# Side-chain swaps in a minibinder against YjbQ

The target is the RCK N-terminal domain of YjbQ, a putative Na(+)/H(+) antiporter from Bacillus subtilis. The site is a largely hydrophobic surface formed by a helix and neighboring strands and loops, with some charged residues alongside.

Target sequence: KKTITFIGANQMTLPVTLELPEEEYDVRVVHVYQENAEEKLSESVFAVETISDYEHETLESLGIFETDILVVATGNEDMNADIALLAKDKGTERVIASVGSPEHEAALKEQGISIFSIL

Starting binder, a helical design of 69 residues: MTPNFEYADEEARQLFEMVARDVRKLIAARSEEEVQALYQDLLGRYTSSEARQIVSMAKVVKGIMEENQ

Predicted structure:
């Protein structure tokens, strides 16, 4: 059974992540609460883990990088690239990150990180 | 002064279910043409930013599931 961790969630992306079959995947979704976010999540309705911040120490202490697949989509492209590179350095097998700039795409692809971009 | 938690939860639940229905259509799509038609339909319910997020993440999730087949 594959483990998949999503870093970052909002009202538009969370329903997508939950379409993964539970019998094949153990899904973990973490996010940082943002007071002014238009895409703010209600913790009581969604099975989402709220964490204090996306700092490397925080993510490592929570075992975030000990997952078969990591999908990084915090809404901040620079942060996504930074976390994805750290995950690869920590040995995460499959890393997928949301970036749009050619510079980030090149850097991540060089490290074997899959990318996706908003259409 | 007490927040109306029930209305916020209900509105969030309804939005979640609406997005989930749209996502199932995207995952079931059999061609890029079908995905693009669904994207145009999404623009009637969501902002372009919202629709792009839904479609892009649906493609990621669909790709993960297909790779494991």
């Amino acid at each position: 059974k594959k483990t998949i961790t999503f870093i970052g969630a909002n009202q538009m992306t969370l329903p997508v992540t939950l379409e993964l079959p539970e019998e094949e995947y153990d899904v973990r979704v973490v996010h940082v609460y943002q007071e002014n976010a238009e895409e703010k999540l209600s913790e009581s309705v969604f099975a989402v883990e709220t964490i204090s911040d996306y700092e490397h120490e925080t993510l490592e202490s929570l075992g975030i990088f000990e997952t078969d697949i990591l999908v990084v989509a915090t809404g901040n492209e620079d942060m996504n690239a930074d976390i994805a590179l750290l995950a690869k350095d920590k040995g995460t097998e499959r890393v997928i990150a949301s970036v749009g700039s050619p510079e980030h795409e090149a850097a991540l692809k060089e490290q074997g990180i899959s990318i996706f971009s908003i259409l | 002064m007490t927040p109306n938690f029930e209305y916020a939860d209900e509105e969030a639940r309804q939005l979640f279910e609406m997005v989930a229905r749209d996502v199932r259509k995207l995952i079931a799509a059999r061609s890029e043409e079908e995905v693009q038609a669904l994207y145009q339909d999404l623009l009637g319910r969501y902002t372009s930013s919202e629709a792009r997020q839904i479609v892009s993440m649906a493609k990621v999730v669909k790709g993960i599931m297909e790779e494991n087949q």

All structures and binding effects described here are inferred by computation, not observed in experiments.

## 1. V19I/A20S/M65I

Were the binder to carry V19I/A20S/M65I, how would it fare relative to the starting design? It is predicted to be on par, so the swaps are dropped.

In the binder's first helix, Ile19 meets target Met12 and Pro15 as valine does, and position 20 still only grazes the surface. In its third helix, Ile65 keeps target Leu20 and Pro21 but loses Tyr25. The hydrophobic character of both patches is preserved.

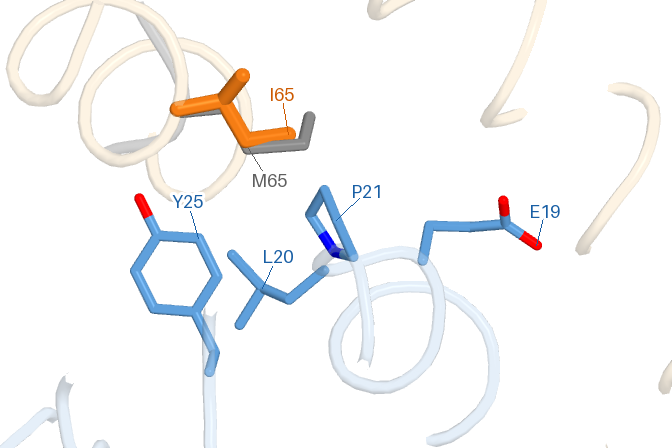
M65I beside target Glu19, Leu20, Pro21 and Tyr25, with the old side chain gray, the new one orange and target residues blue. These views use one predicted model apiece and draw its polar contacts as dashes; the discussion ignores those that don't recur across predictions.

## 2. Y46W

Imagine a binder that differs from the start only by Y46W. How would its affinity compare? Predicted affinity is roughly unchanged, and tyrosine stays.

Either aromatic ring at this binder loop position rests against target Met12. The larger one finds no additional partner.

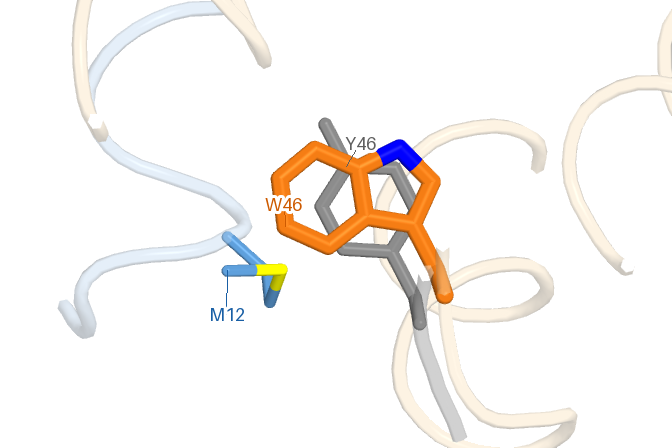
Y46W beside target Met12.

## 3. V19W

Does the V19W variant bind better than the starting design? No, predicted binding declines sharply, and valine stays.

Binder Val19 fits against target Met12 and Pro15, whereas the tryptophan variant cannot be placed reliably on the target. Since isoleucine is tolerated here, the space probably admits a slightly larger side chain but not a double ring.

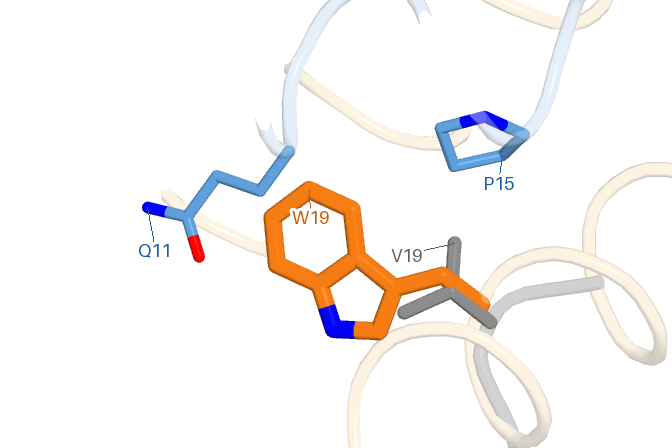
V19W near target Gln11 and Pro15, with the old binder laid onto the new pose.

## 4. D9N/G63A

Should D9N/G63A be considered a downgrade from the start? No, it is computed to be a lateral move, and neither swap is kept.

In the binder's first helix, Asn9 retains the hydrogen bond that aspartate makes to target Ser44, suggesting that the charge is dispensable. Binder position 63 has no lasting target contact as either glycine or alanine.

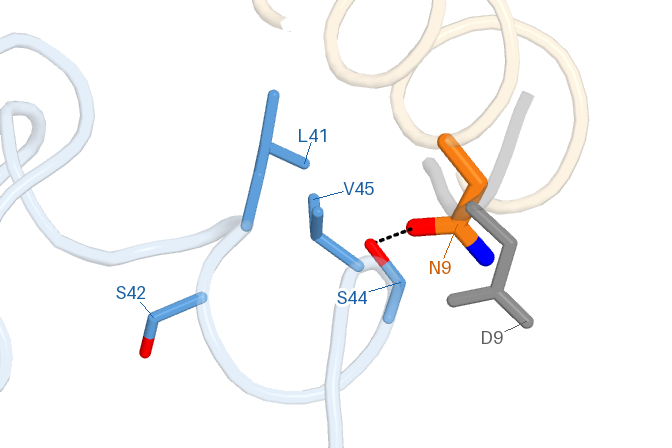
D9N with target Leu41, Ser42, Ser44 and Val45.

## 5. E6R

True or false: compared with the start, E6R leaves binding as it is? False; predicted binding improves slightly, making this the best design so far.

Neither glutamate nor arginine at this first-helix position touches the target consistently, so direct contacts do not explain the gain. The target is acidic overall, and replacing a negative charge with a positive one may help at a distance.

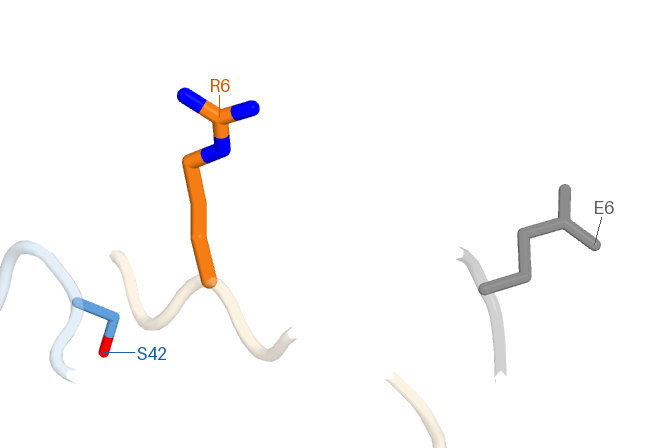
E6R and target Ser42, with the old binder laid onto the new pose.

## 6. A12E/S48E/M65I

Does A12E/S48E/M65I improve affinity over the best design so far? No, predicted affinity is steady, and the swaps are set aside.

Binder Glu12 forms a hydrogen bond to target Gln11, which alanine only brushes, while binder position 48 stays out of steady contact. Binder Ile65 keeps target Leu20 and trades Glu19 and Tyr25 for Pro21. The new hydrogen bond may add little because it competes with water.

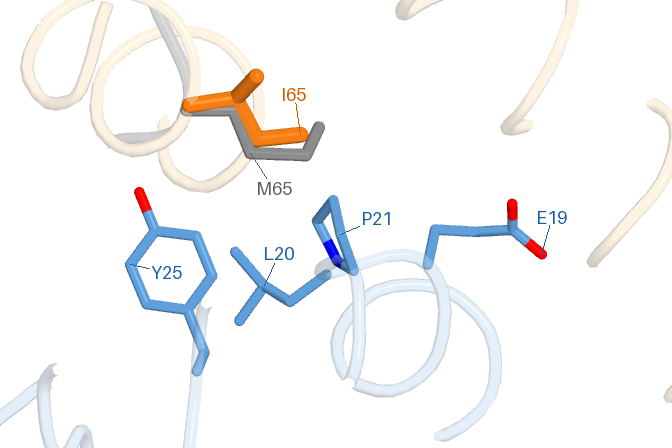
M65I with target Glu19, Leu20, Pro21 and Tyr25.

## 7. N4K

How would a binder carrying N4K fare against the best design so far? It is expected to do about as well, so asparagine stays.

Binder Asn4, early in the first helix, has no regular partner, and lysine only skims target Glu43 and Ser44. The opposite charges come close without forming a steady salt bridge.

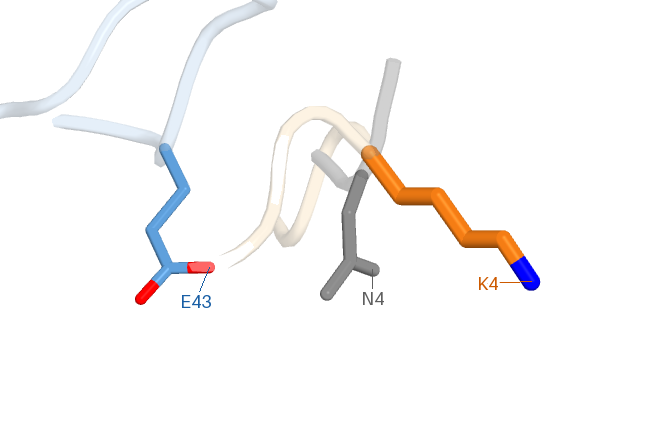
N4K near target Glu43.

## 8. A8E/F16Y

Suppose the best design so far changes only by A8E/F16Y. How would its affinity compare? Modelled affinity is comparable, and the pair is not kept.

Binder position 8 makes no stable contact in either form. In the same helix, binder Tyr16 keeps phenylalanine's contacts with target Pro15 and Leu18 and exchanges Leu14 for Phe46. Either ring seems able to cover this nonpolar patch.

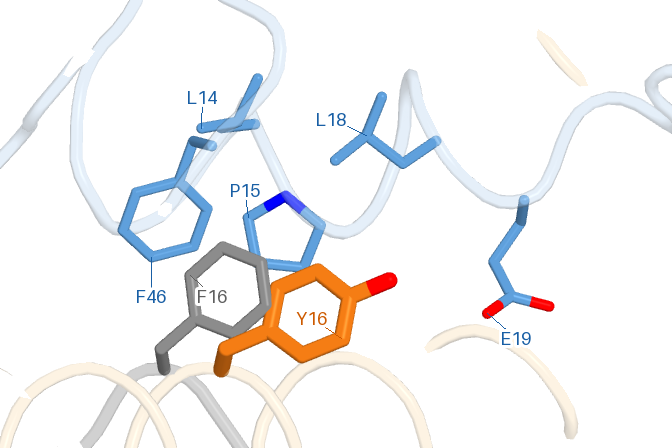
F16Y with target Leu14, Pro15, Leu18, Glu19 and Phe46.

## 9. A20M/V61W/E67D

Does A20M/V61W/E67D bind better than the best design so far? No, computed binding declines steeply, and all three swaps are discarded.

Before the swaps, binder Ala20 lightly touches the target helix, binder Val61 sits against target Phe6, Val16 and Leu20, and binder Glu67 forms a salt bridge with target Arg94. Afterward, no dependable arrangement emerges. Methionine or tryptophan may crowd the interface, and the shorter aspartate may fall short of the arginine, but these effects cannot be separated.

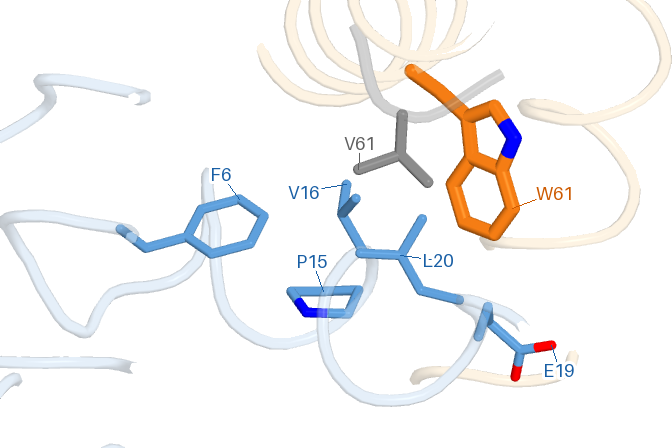
V61W with target Phe6, Pro15, Val16, Glu19 and Leu20.

## 10. M1N/T2H

Is M1N/T2H a downgrade from the best design so far? No, it is a slight predicted upgrade, and both swaps join E6R.

In the binder's opening loop, His2 leans on target Leu18, whereas threonine has no steady partner. Position 1 remains free. Nearby, binder Phe5 gains target Leu14, and binder Arg6 gains target Phe46. This extra packing may account for the gain, though neither swap is tested alone.

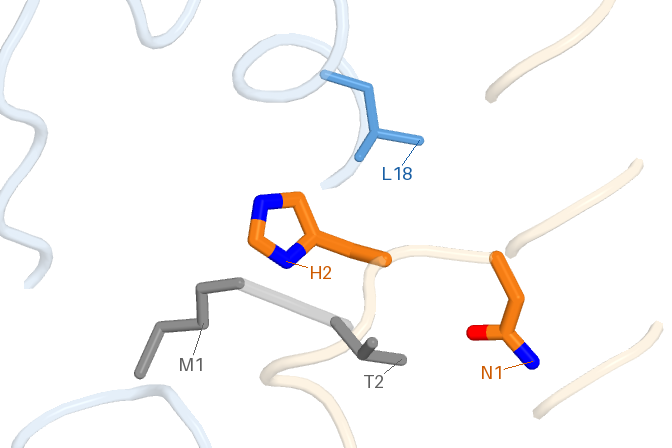
M1N/T2H and target Leu18, with the old binder laid onto the new pose.

## 11. R52V

True or false: R52V changes binding very little from the best design so far? True, according to the prediction, and arginine stays.

Binder Arg52, in the third helix, lies against target Leu119 and hydrogen-bonds to its backbone. Valine gives up both interactions and touches target Ile118 instead, so that hydrogen bond appears nonessential.

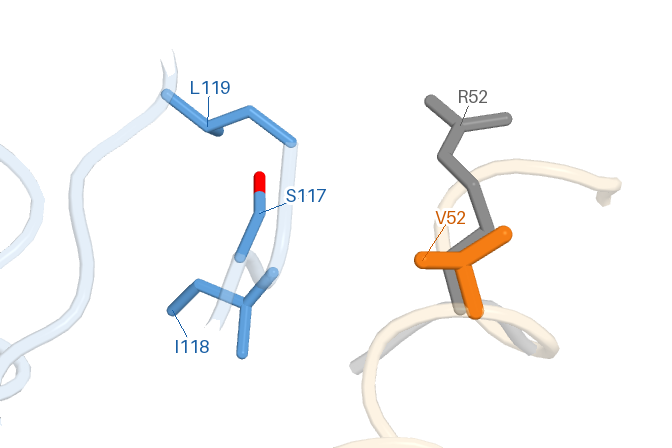
R52V with target Ser117, Ile118 and Leu119.

## 12. I64Y

Does I64Y raise the affinity of the best design so far? No, predicted affinity drops greatly, and isoleucine stays.

Binder Ile64 reaches from the third helix to Tyr25, Ile69 and Ile96 on the target's strands. With tyrosine, the binder's placement becomes uncertain. A long, rigid ring with a polar tip probably fits this hydrophobic cluster poorly.

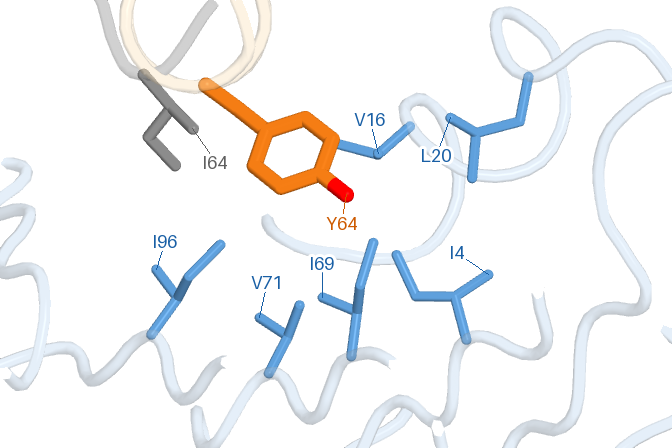
I64Y with target Ile4, Val16, Leu20, Ile69, Val71 and Ile96, with the old binder laid onto the new pose.

## 13. H2W/R24Y/E67G

Were the best design so far to carry H2W/R24Y/E67G, how would it fare? It is predicted to fare far worse, and the swaps are rejected.

Beforehand, binder His2 touches target Leu18, while binder Arg24 and Glu67 form salt bridges with target Glu19 and Arg94, respectively. The variant yields no trustworthy complex. Removing both charge pairs is a plausible cause, though tryptophan's bulk or glycine's tendency to loosen a helix could also contribute.

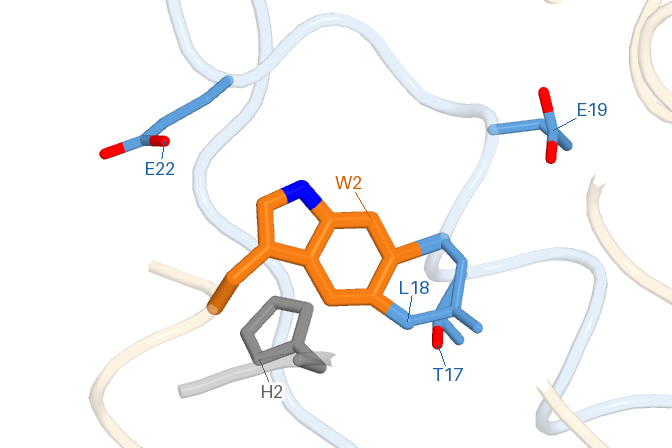
H2W with target Thr17, Leu18, Glu19 and Glu22.

## 14. A8G/E17D/M65I

Imagine adding only A8G/E17D/M65I to the best design so far. How would affinity compare? It is computed to be much the same, so nothing is carried forward.

Binder Gly8 loses the contact that alanine now makes with target Ser44, and binder position 17 has no steady partner either way. Binder Ile65 again settles on target Leu20 and Pro21. The binder's first few residues gain some contacts and lose others, which may balance out.

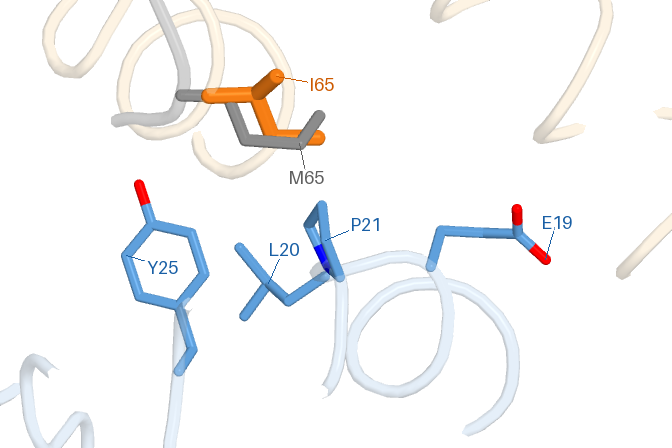
M65I near target Glu19, Leu20, Pro21 and Tyr25.

## 15. F5W

Compared with the best design so far, does the F5W variant have improved binding? No, modelled binding is on a par, and phenylalanine stays.

Binder Phe5 contacts target Leu14, Leu18, Val45 and Ala47, whereas tryptophan lies against target Lys40. Its neighbors also change partners, suggesting that this end of the first helix has several similarly favorable placements.

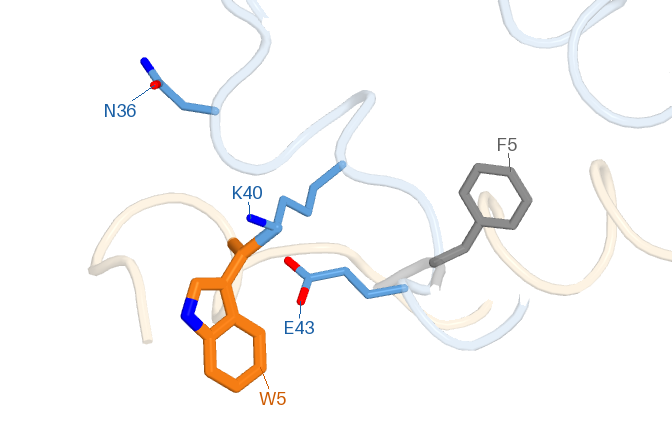
F5W with target Asn36, Lys40 and Glu43, with the old binder laid onto the new pose.

## 16. V23A/E33G/M65I

Should V23A/E33G/M65I count as a downgrade from the best design so far? No, it is a predicted upgrade, and all three swaps are kept.

In the binder's first helix, Ala23 keeps target Val16 but releases Glu19. Position 33, in its second helix, has no steady target contact before or after. Binder Ile65 again trades target Glu19 and Tyr25 for Pro21. Elsewhere, binder Met57 exchanges target Val71 for Thr17, and binder Ile64 gains target Leu20 and a backbone hydrogen bond to Tyr25.

The smaller alanine may let the helices settle differently, and losing a glutamate may suit the acidic target. Earlier variants containing M65I come out level, which hints that the other swaps or the combination matter, but none is isolated.

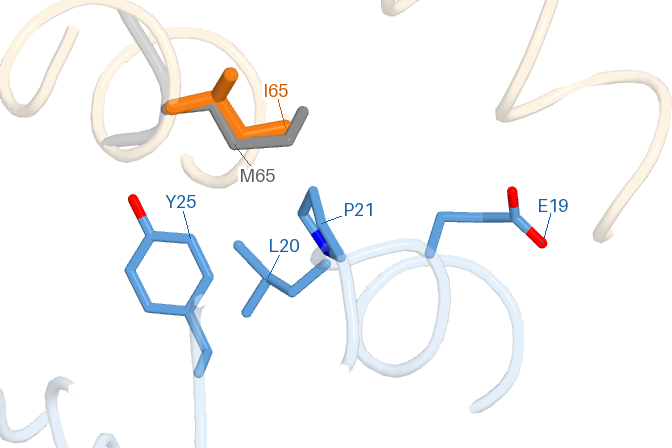
M65I alongside target Glu19, Leu20, Pro21 and Tyr25.

## 17. I65A

True or false: I65A changes binding very little from the best design so far? True; predicted binding holds level, and isoleucine stays.

Binder Ile65 rests on target Leu20 and Pro21, while alanine only grazes target Tyr25. Packing at this position, near the end of the third helix, seems to contribute little.

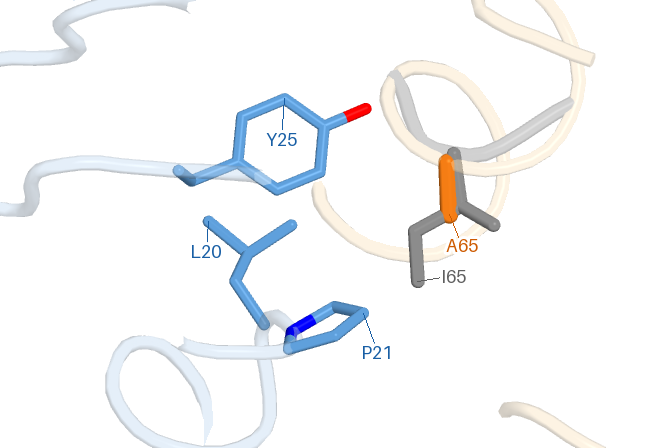
I65A with target Leu20, Pro21 and Tyr25.

## What does this target want from a binder?

The best design overall is variant 16. It carries M1N/T2H/E6R/V23A/E33G/M65I, has a confidently modelled interface and is predicted to bind far better than the start.

Its sequence: NHPNFRYADEEARQLFEMVARDARKLIAARSEGEVQALYQDLLGRYTSSEARQIVSMAKVVKGIIEENQ

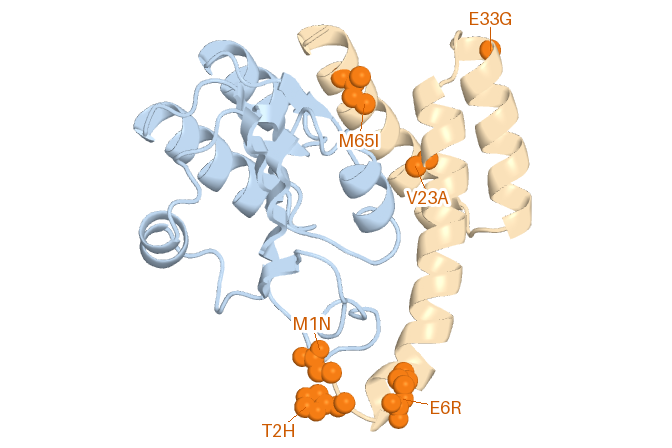
The final complex, with the target pale blue, the binder pale orange and side chains that differ from the start as orange spheres.

The predictions favor two binder helices presenting closely fitted hydrophobic side chains. On the first, Leu15, aromatic Phe16, compact Val19 and small Ala23 cover target Met12 and the adjoining helix. On the third, aliphatic Met57, Val60, Val61 and Ile64 span that helix and the target's strands. Polar contacts frame this core: binder Gln53 hydrogen-bonds to target Asn10, and binder Arg24 and Glu67 pair with target Glu19 and Arg94. Both salt bridges seem worth keeping, although neither is tested alone.

Binder positions 5, 46, 52 and 65 are more forgiving, and a less negative binder may help. The predictions argue most clearly against large aromatic side chains at binder positions 19 and 64, and possibly 61, where compact branched residues already appear to fill the space.